Mutating a minibinder against Immunity protein 50

Target, Immunity protein 50: MNVKVADILDENRVVVQVERNEFIAEWDGDKPERNESYAVEMDIDDELIWKTNICFSSENDNVIIQKDKGIKIVAKLDYNSEDNLATLKVYDSIVLIDIEGIKQDISNEWVEINCDSIRVSNINL

Starting binder, 65 residues: FNFEIKSVYDAQVVYREILEAKFSKEELNEIIKELKQQLIEVEKLNDEKLIKKFKLLIKLVERLQ

Structure prediction before any mutation:
């Protein structure tokens, strides 16, 4: 997904802008430049536990936004219980995730994730 | 189709590329074979997160058949 680095906070952390929202992420790889745009992949550091920090959402559009406590992600989940396979579609990115405690198949349904840490990496080097 | 997976991010890129390419069943079989060979080397790295993502990738590609 394409992001703008709105600010550099320290050695490893940046403020990333996607559409109208900003969030703090850890930046993996070569240091970015302020106000530059990058194609990135993302990963969620938090352990995802069904109905604890990931649940169904009534929202039906992608968002990644900084909250007072943590980061909110709204995205589409596809989960197959036979193989315990979960993919999350966040804008045009596909994130491979592992979810604990989920026992039903989910096909392209909107979920909300509340997490403390997101990593991003510029893969176009 | 040529790929090398060194990070959790590479696994996600490779999956997206496989989805977009619309490979045949025979081509997917060859890709799965190559992924399984690379997993043997990745398991030596003792990076549990990367190993888990790599295994997820293989299962996802197997489902495309």
């Amino acid at each position: 997904m394409n992001v703008k680095v709105a600010d550099i906070l320290d050695e490893n952390r940046v403020v990333v802008q996607v559409e109208r929202n900003e969030f703090i992420a850890e930046w993996d790889g070569d240091k970015p430049e302020r106000n530059e745009s990058y194609a990135v992949e993302m990963d969620i550091d938090d352990e995802l536990i069904w109905k604890t920090n990931i649940c169904f959402s009534s929202e039906n559009d992608n968002v990644i936004i900084q909250k007072d406590k943590g980061i909110k992600i709204v995205a589409k989940l596809d989960y197959n219980s036979e193989d315990n396979l979960a993919t999350l579609k966040v804008y045009d990115s596909i994130v491979l995730i592992d979810i604990e405690g989920i026992k039903q198949d989910i096909s392209n349904e909107w979920v909300e994730i509340n997490c403390d840490s997101i990593r991003v990496s510029n893969i176009n080097l | 189709f040529n790929f090398e997976i060194k990070s959790v991010y590479d696994a996600q890129v490779v999956y997206r590329e496989i989805l977009e390419a619309k490979f045949s069943k025979e081509e997917l079989n060859e890709i799965i074979k190559e992924l399984k060979q690379q997993l043997i080397e990745v398991e030596k790295l003792n990076d549990e997160k990367l190993i888990k993502k790599f295994k997820l990738l293989i299962k996802l590609v197997e489902r495309l058949q």

The site lies mainly on target strands, with acidic E41 and D43 beside hydrophobic L85, I94, V95 and L96. The binder faces it with helix 1, the preceding loop and helix 3. Every structure and every gain, loss or tie here is computed, not measured. Each round mutates the running best, initially the starting binder, and only improvements carry forward.

Round 1. How is Y9V+K53R+R63Q expected to bind relative to the running best? Loop residue Y9 hydrogen-bonds to target D28 and lies against E41, M42, S121 and I123. In helix 3, K53 engages target D43 and L96, and R63 touches target N80 and L85.

Prediction: Likely far worse. R53 preserves the lysine's contacts, but V9 keeps only target E41 and S121, and Q63 only L85. Losing the broad tyrosine ring may matter, though no mutation is isolated.

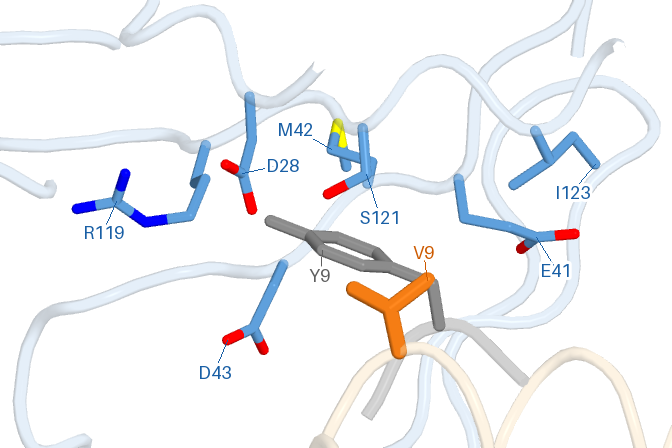
Y9V near target D28, E41 and S121, with the old side chain gray, the new one orange and target residues blue. These views use one predicted model apiece and draw its polar contacts as dashes; the discussion ignores those that don't recur across predictions.

Round 2. Does K49H+K59T+L60Y, all in helix 3, weaken the interaction? K49 forms salt bridges with target D43 and D45, K59 touches target L85, and L60 rests on target L85, T87 and L96.

Prediction: Yes, greatly. The binder cannot be placed reliably, so lost charge pairing and crowding by tyrosine are only possible explanations.

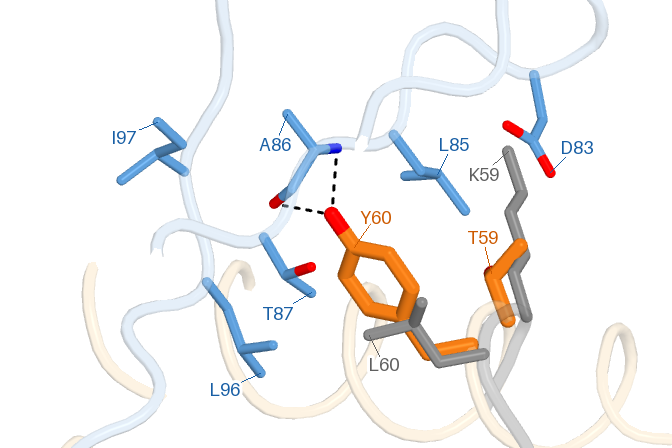
L60Y and K59T near target L85, T87 and L96.

Round 3. Does R16E help or harm binding? R16, in helix 1, forms a salt bridge with target E41.

Prediction: It helps, and carries forward. E16 lies against target I94 and hydrogen-bonds to its backbone, as binder Q12 now does too. These gains apparently outweigh losing the salt bridge and placing a like charge near target E41.

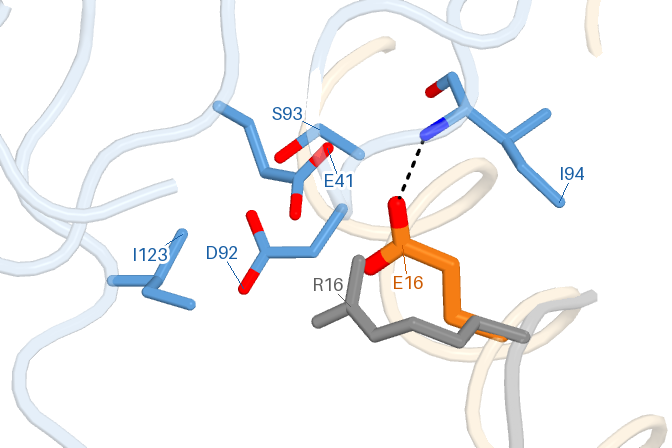
R16E near target E41, S93 and I94.

Round 4. Would L19Q+K52R+K59E make the binder better? L19 in helix 1 grazes target I94, K52 in helix 3 pairs with target D98, and K59 touches target L85.

Prediction: Probably not; it looks far worse. No dependable binding mode emerges. Glutamate at 59 might be repelled by this acidic site, but the cause is unresolved.

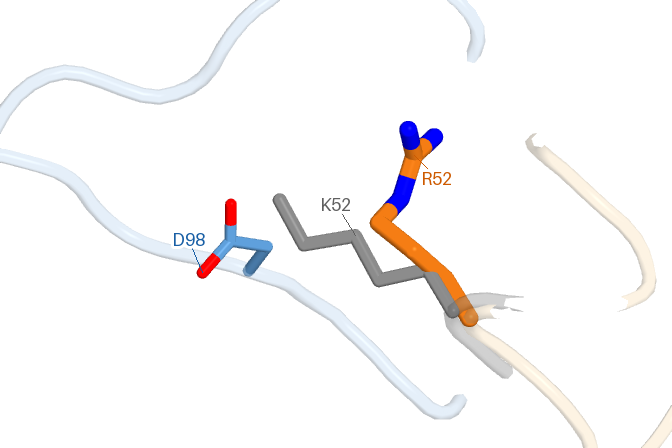
K52R near target D98, with the variant laid onto the earlier pose.

Round 5. Does R63K favour or disfavour binding? R63 touches target N80 and L85 and, in the running best, forms a salt bridge with D83.

Prediction: It does neither, so R63 stays. Lysine retains the salt bridge and the contact with target L85, suggesting that either long, positive side chain serves.

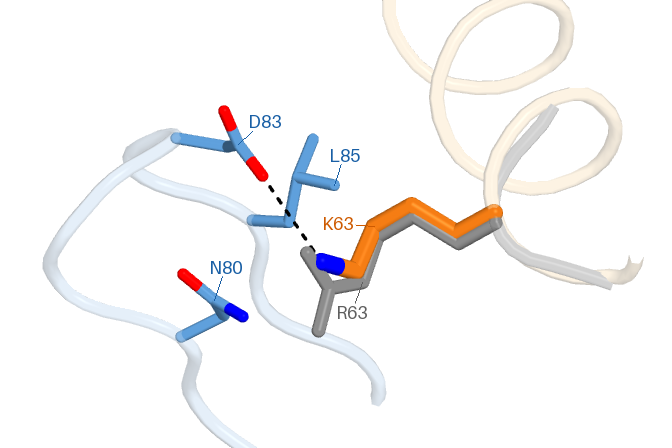
R63K near target N80, D83 and L85.

Round 6. What binding outcome is expected from Y9S+Q12F+K52Y? Y9 covers a patch including target D28 and S121, and K52 pairs with target D98. Q12, in helix 1, hydrogen-bonds to target E41 and the backbone of M42, I94 and L96.

Prediction: Likely much impaired, with the binder's position uncertain. Phenylalanine cannot supply glutamine's side-chain hydrogen bonds, a plausible cause, although the other mutations may contribute.

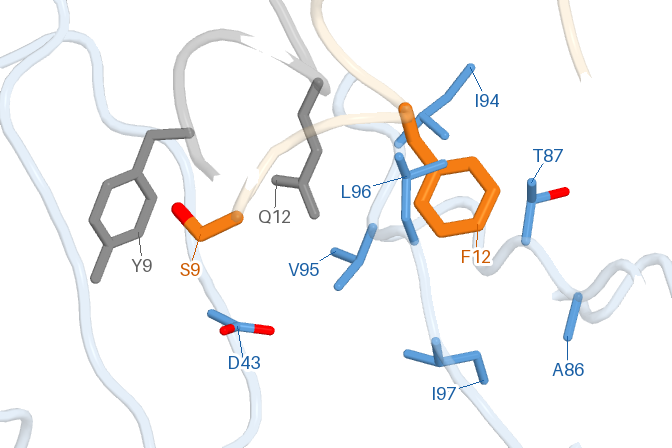
Q12F and Y9S laid onto the earlier pose, with target D43, I94, V95 and L96.

Round 7. Does Y15R+E16D+L56M weaken the interaction? Y15 and E16 in helix 1 lean on target I94, with E16 also bonding to its backbone. L56 in helix 3 meets target L85.

Prediction: Yes, severely. There is no trustworthy complex to inspect. Arginine may suit hydrophobic I94 poorly, or aspartate may fall short of the target backbone.

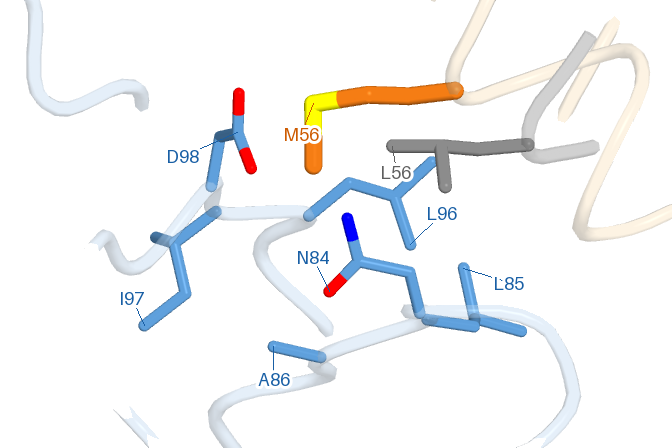
L56M near target L85, L96 and I97.

Round 8. Does Q12N alone help or harm binding? Besides bonding to target E41 and the backbone of M42, I94 and L96, Q12 rests against target V95 and L96.

Prediction: It harms binding greatly. N12 keeps the backbone bonds to target M42 and L96 but loses the bonds to E41 and I94. In this setting, an amide one carbon shorter seems unable to reach every partner.

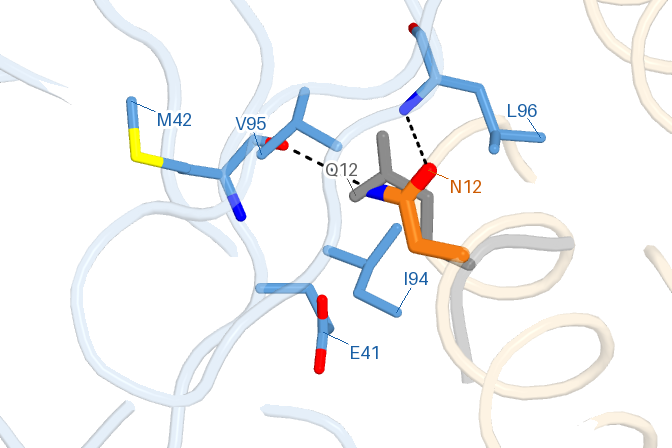
Q12N near target E41, M42, I94 and L96.

Round 9. Would Q12N+L19V+R63K improve the binder? Q12 makes that same hydrogen-bond network, L19 brushes target I94, and R63 contacts target N80, D83 and L85.

Prediction: Probably not; it looks much worse. N12 keeps the backbone bonds but not the one to target E41, V19 makes no lasting contact, and K63 still pairs with target D83. Binder Y15 loses its packing on target I94, and E16 its hydrogen bond there, suggesting a less well seated helix 1.

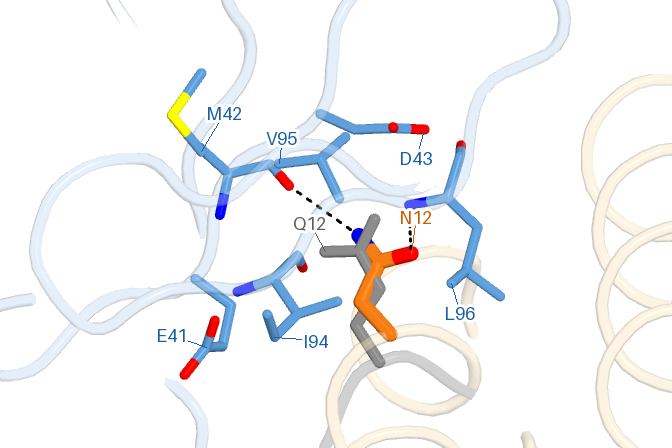
Q12N near target M42, I94, V95 and L96.

Round 10. Does D10L+Q12N+V14L favour or disfavour binding? Q12 bonds to target E41 and the strand backbone, while D10 in the loop and V14 in helix 1 have no consistent target partners.

Prediction: It favours binding, and all three carry forward. L10 lies against target E41, while L14 stays off the interface. N12 bonds to target D43 and the backbone of M42 and L96, and the backbones of binder N12 and V13 now bond to target E41. Y9 gives up target D28 and E41. Since Q12N alone fared badly, one or both companions probably let this segment settle in a way that suits asparagine.

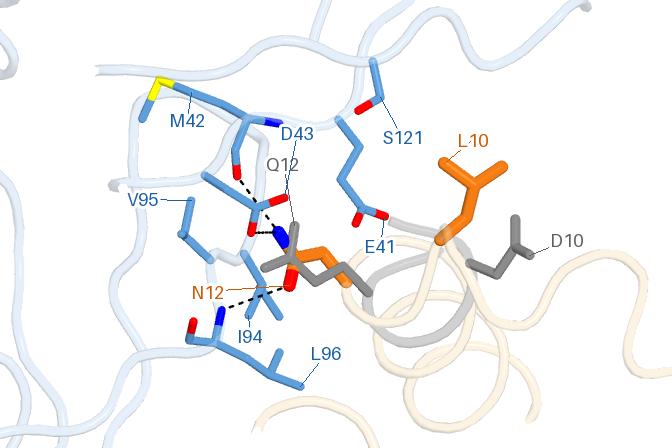
Q12N and D10L near target E41, M42, D43 and L96.

Round 11. How should Y15F+L56Y+R63H compare with the running best? Y15 touches target I94 and L96, L56 touches target L85, L96 and I97, and R63 touches target N80 and L85.

Prediction: Likely far weaker. The binder sits differently, with Y56 on target I94 and L96 and neither F15 nor H63 holding a contact. The bulky ring at 56 may force the rearrangement.

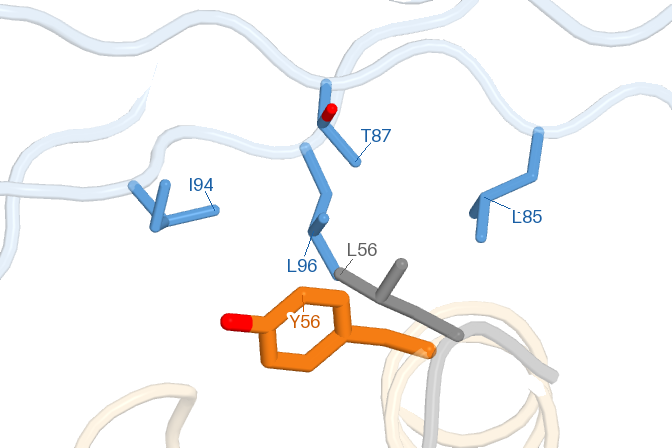
L56Y near target L85, I94 and L96, with the old binder laid onto the new pose.

Round 12. Does V13S weaken the interaction? V13, in helix 1, lies against target E41 and I123, and its backbone bonds to E41.

Prediction: No, binding is essentially unaffected, and V13 stays. Serine keeps the backbone bond and adds a side-chain hydrogen bond to target E41, apparently offsetting the lost packing.

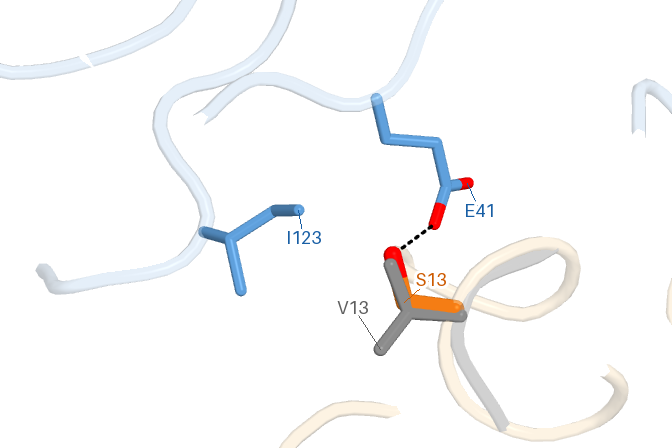
V13S near target E41 and I123.

Round 13. Does L60F help or harm binding? L60 nestles against target L85, T87 and L96.

Prediction: It harms binding substantially. F60 touches only target L96, and the binder shifts, costing L10 its contact with target E41 and N12 its bonds to target E41 and M42. The ring seems too bulky here, with consequences that reach helix 1.

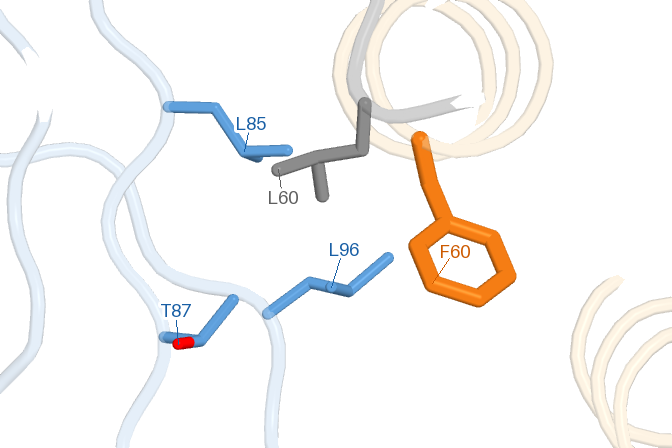
L60F near target L85, T87 and L96.

Round 14. Would L10I make the binder better? L10 rests on target E41.

Prediction: Probably not; it looks far worse. I10 only skims target E41 and I123, and binder L56 loses target L85 and L96. Isoleucine branches closer to the backbone than leucine, so shape appears to matter beyond hydrophobicity.

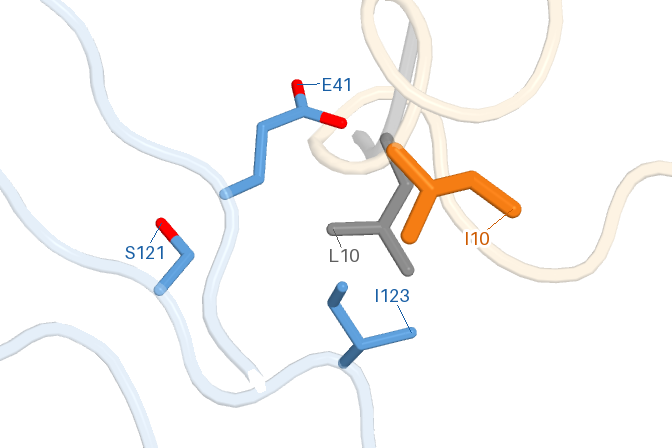
L10I near target E41, S121 and I123.

Round 15. Does K53E+K59R+L60R favour or disfavour binding? K53 forms salt bridges with target E41 and D43 and touches L96. K59 meets target L85, and L60 covers target L85, T87 and L96.

Prediction: It strongly disfavours binding, leaving no reliable arrangement. An acid facing acids and a charge on a hydrophobic patch are both plausible causes.

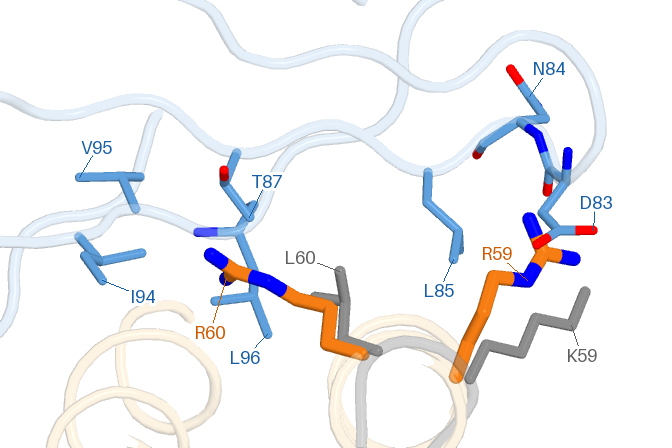
K59R and L60R laid onto the earlier pose, near target L85, T87 and L96.

Round 16. What outcome is expected from L10S? The loop's leucine lies against target E41.

Prediction: Likely greatly impaired binding. S10 touches and hydrogen-bonds to target E41, but the backbones of binder N12 and V13 lose their bonds to it. Leucine may help align that network, whereas serine may compete with it.

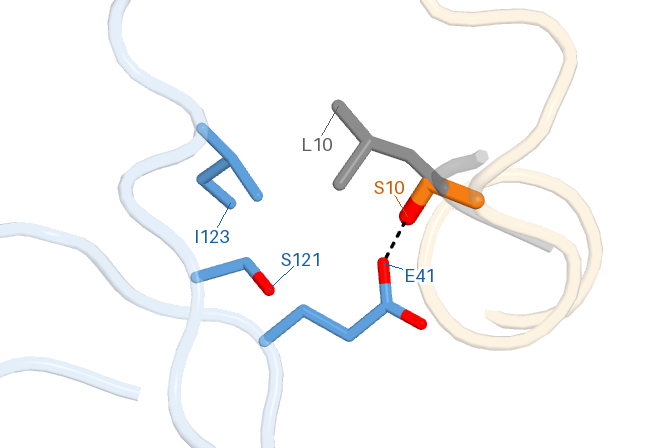
L10S near target E41, S121 and I123.

Round 17. Does A11V+V13S+L56M weaken the interaction? A11 in helix 1 grazes target E41 and L96, V13 contacts target E41 and I123, and L56 meets target L85, L96 and I97.

Prediction: No, the modelled interaction tightens, and all three carry forward. V11 remains marginal, S13 adds a hydrogen bond to target E41, and M56 lies on target L85 and L96. V13S alone was neutral, so the gain presumably needs at least one other mutation, but the contacts do not show which.

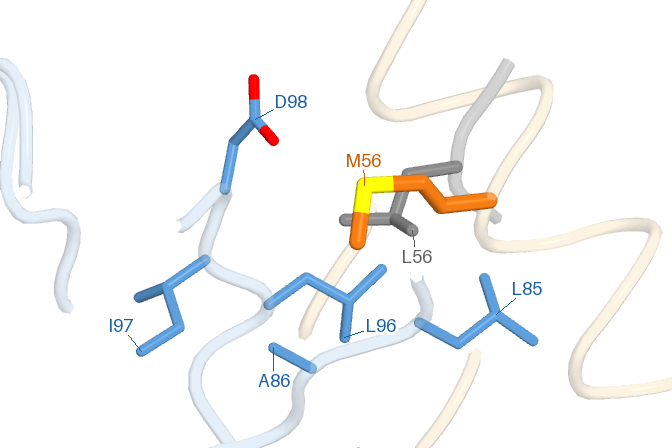
L56M near target L85, L96 and I97.

Round 18. Does S13T+F54M+M56L help or harm binding? S13 bonds to target E41, F54 in helix 3 has no regular target contact, and M56 rests on target L85 and L96.

Prediction: It harms binding greatly. T13 keeps the bonds and reaches target I123, while M54 stays off the interface. L56 makes only glancing contacts and K53 leaves target L96, so looser helix 3 packing may be responsible.

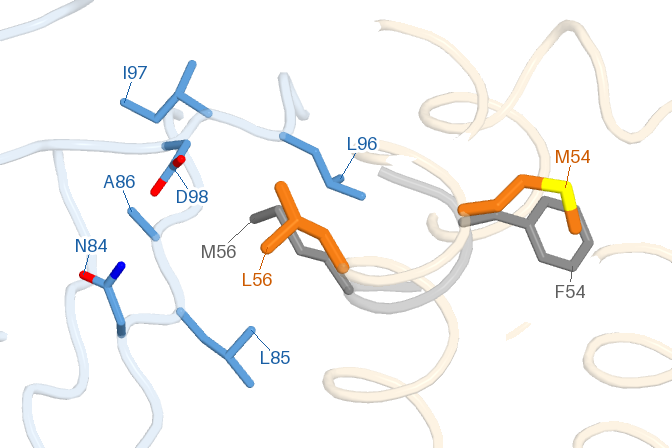
M56L and F54M, with target L85, L96 and I97.

Round 19. Would L57P improve the binder? L57, within helix 3, only brushes target L96.

Prediction: Probably not; it looks far worse, with no convincing placement. Proline lacks the backbone NH needed for helical hydrogen bonding and probably distorts the helix carrying K53, M56 and L60.

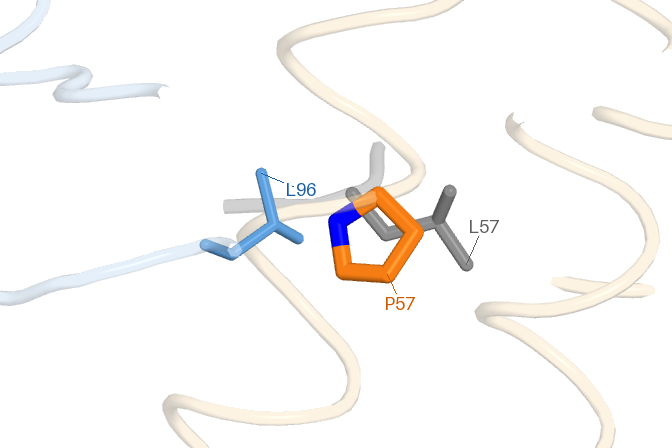
L57P near target L96.

The overall best comes from round 17. It carries D10L+A11V+Q12N+V13S+V14L+R16E+L56M, has a confidently modelled interface and is predicted to be far better than the starting binder.

Final binder: FNFEIKSVYLVNSLYEEILEAKFSKEELNEIIKELKQQLIEVEKLNDEKLIKKFKMLIKLVERLQ

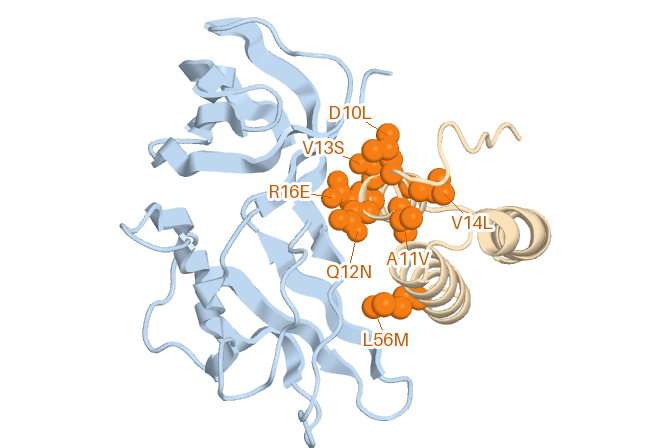
The final complex, with the target pale blue, the binder pale orange and side chains that differ from the start as orange spheres.

Around the start of helix 1, the predictions favour hydrogen bonds to target E41, D43 and the strand backbone. That means leucine at binder position 10, an amide at 12 (asparagine succeeded only alongside L10 and L14), and serine or valine at 13. Binder Y15 and E16 cover target I94, with glutamate preferred to arginine at 16 despite the nearby acid.

Along helix 3, the favoured designs keep lysines at 49, 52 and 53 facing the target's acids, and methionine at 56 and leucine at 60 on target L85 and L96. Position 63 accepts arginine or lysine. The predictions argue against isoleucine or serine at 10, phenylalanine at 60 and proline at 57. With less certainty, because these came in combinations, they also discourage aromatic rings at 12 or 56, small replacements for Y9, and acids at 53 or 59.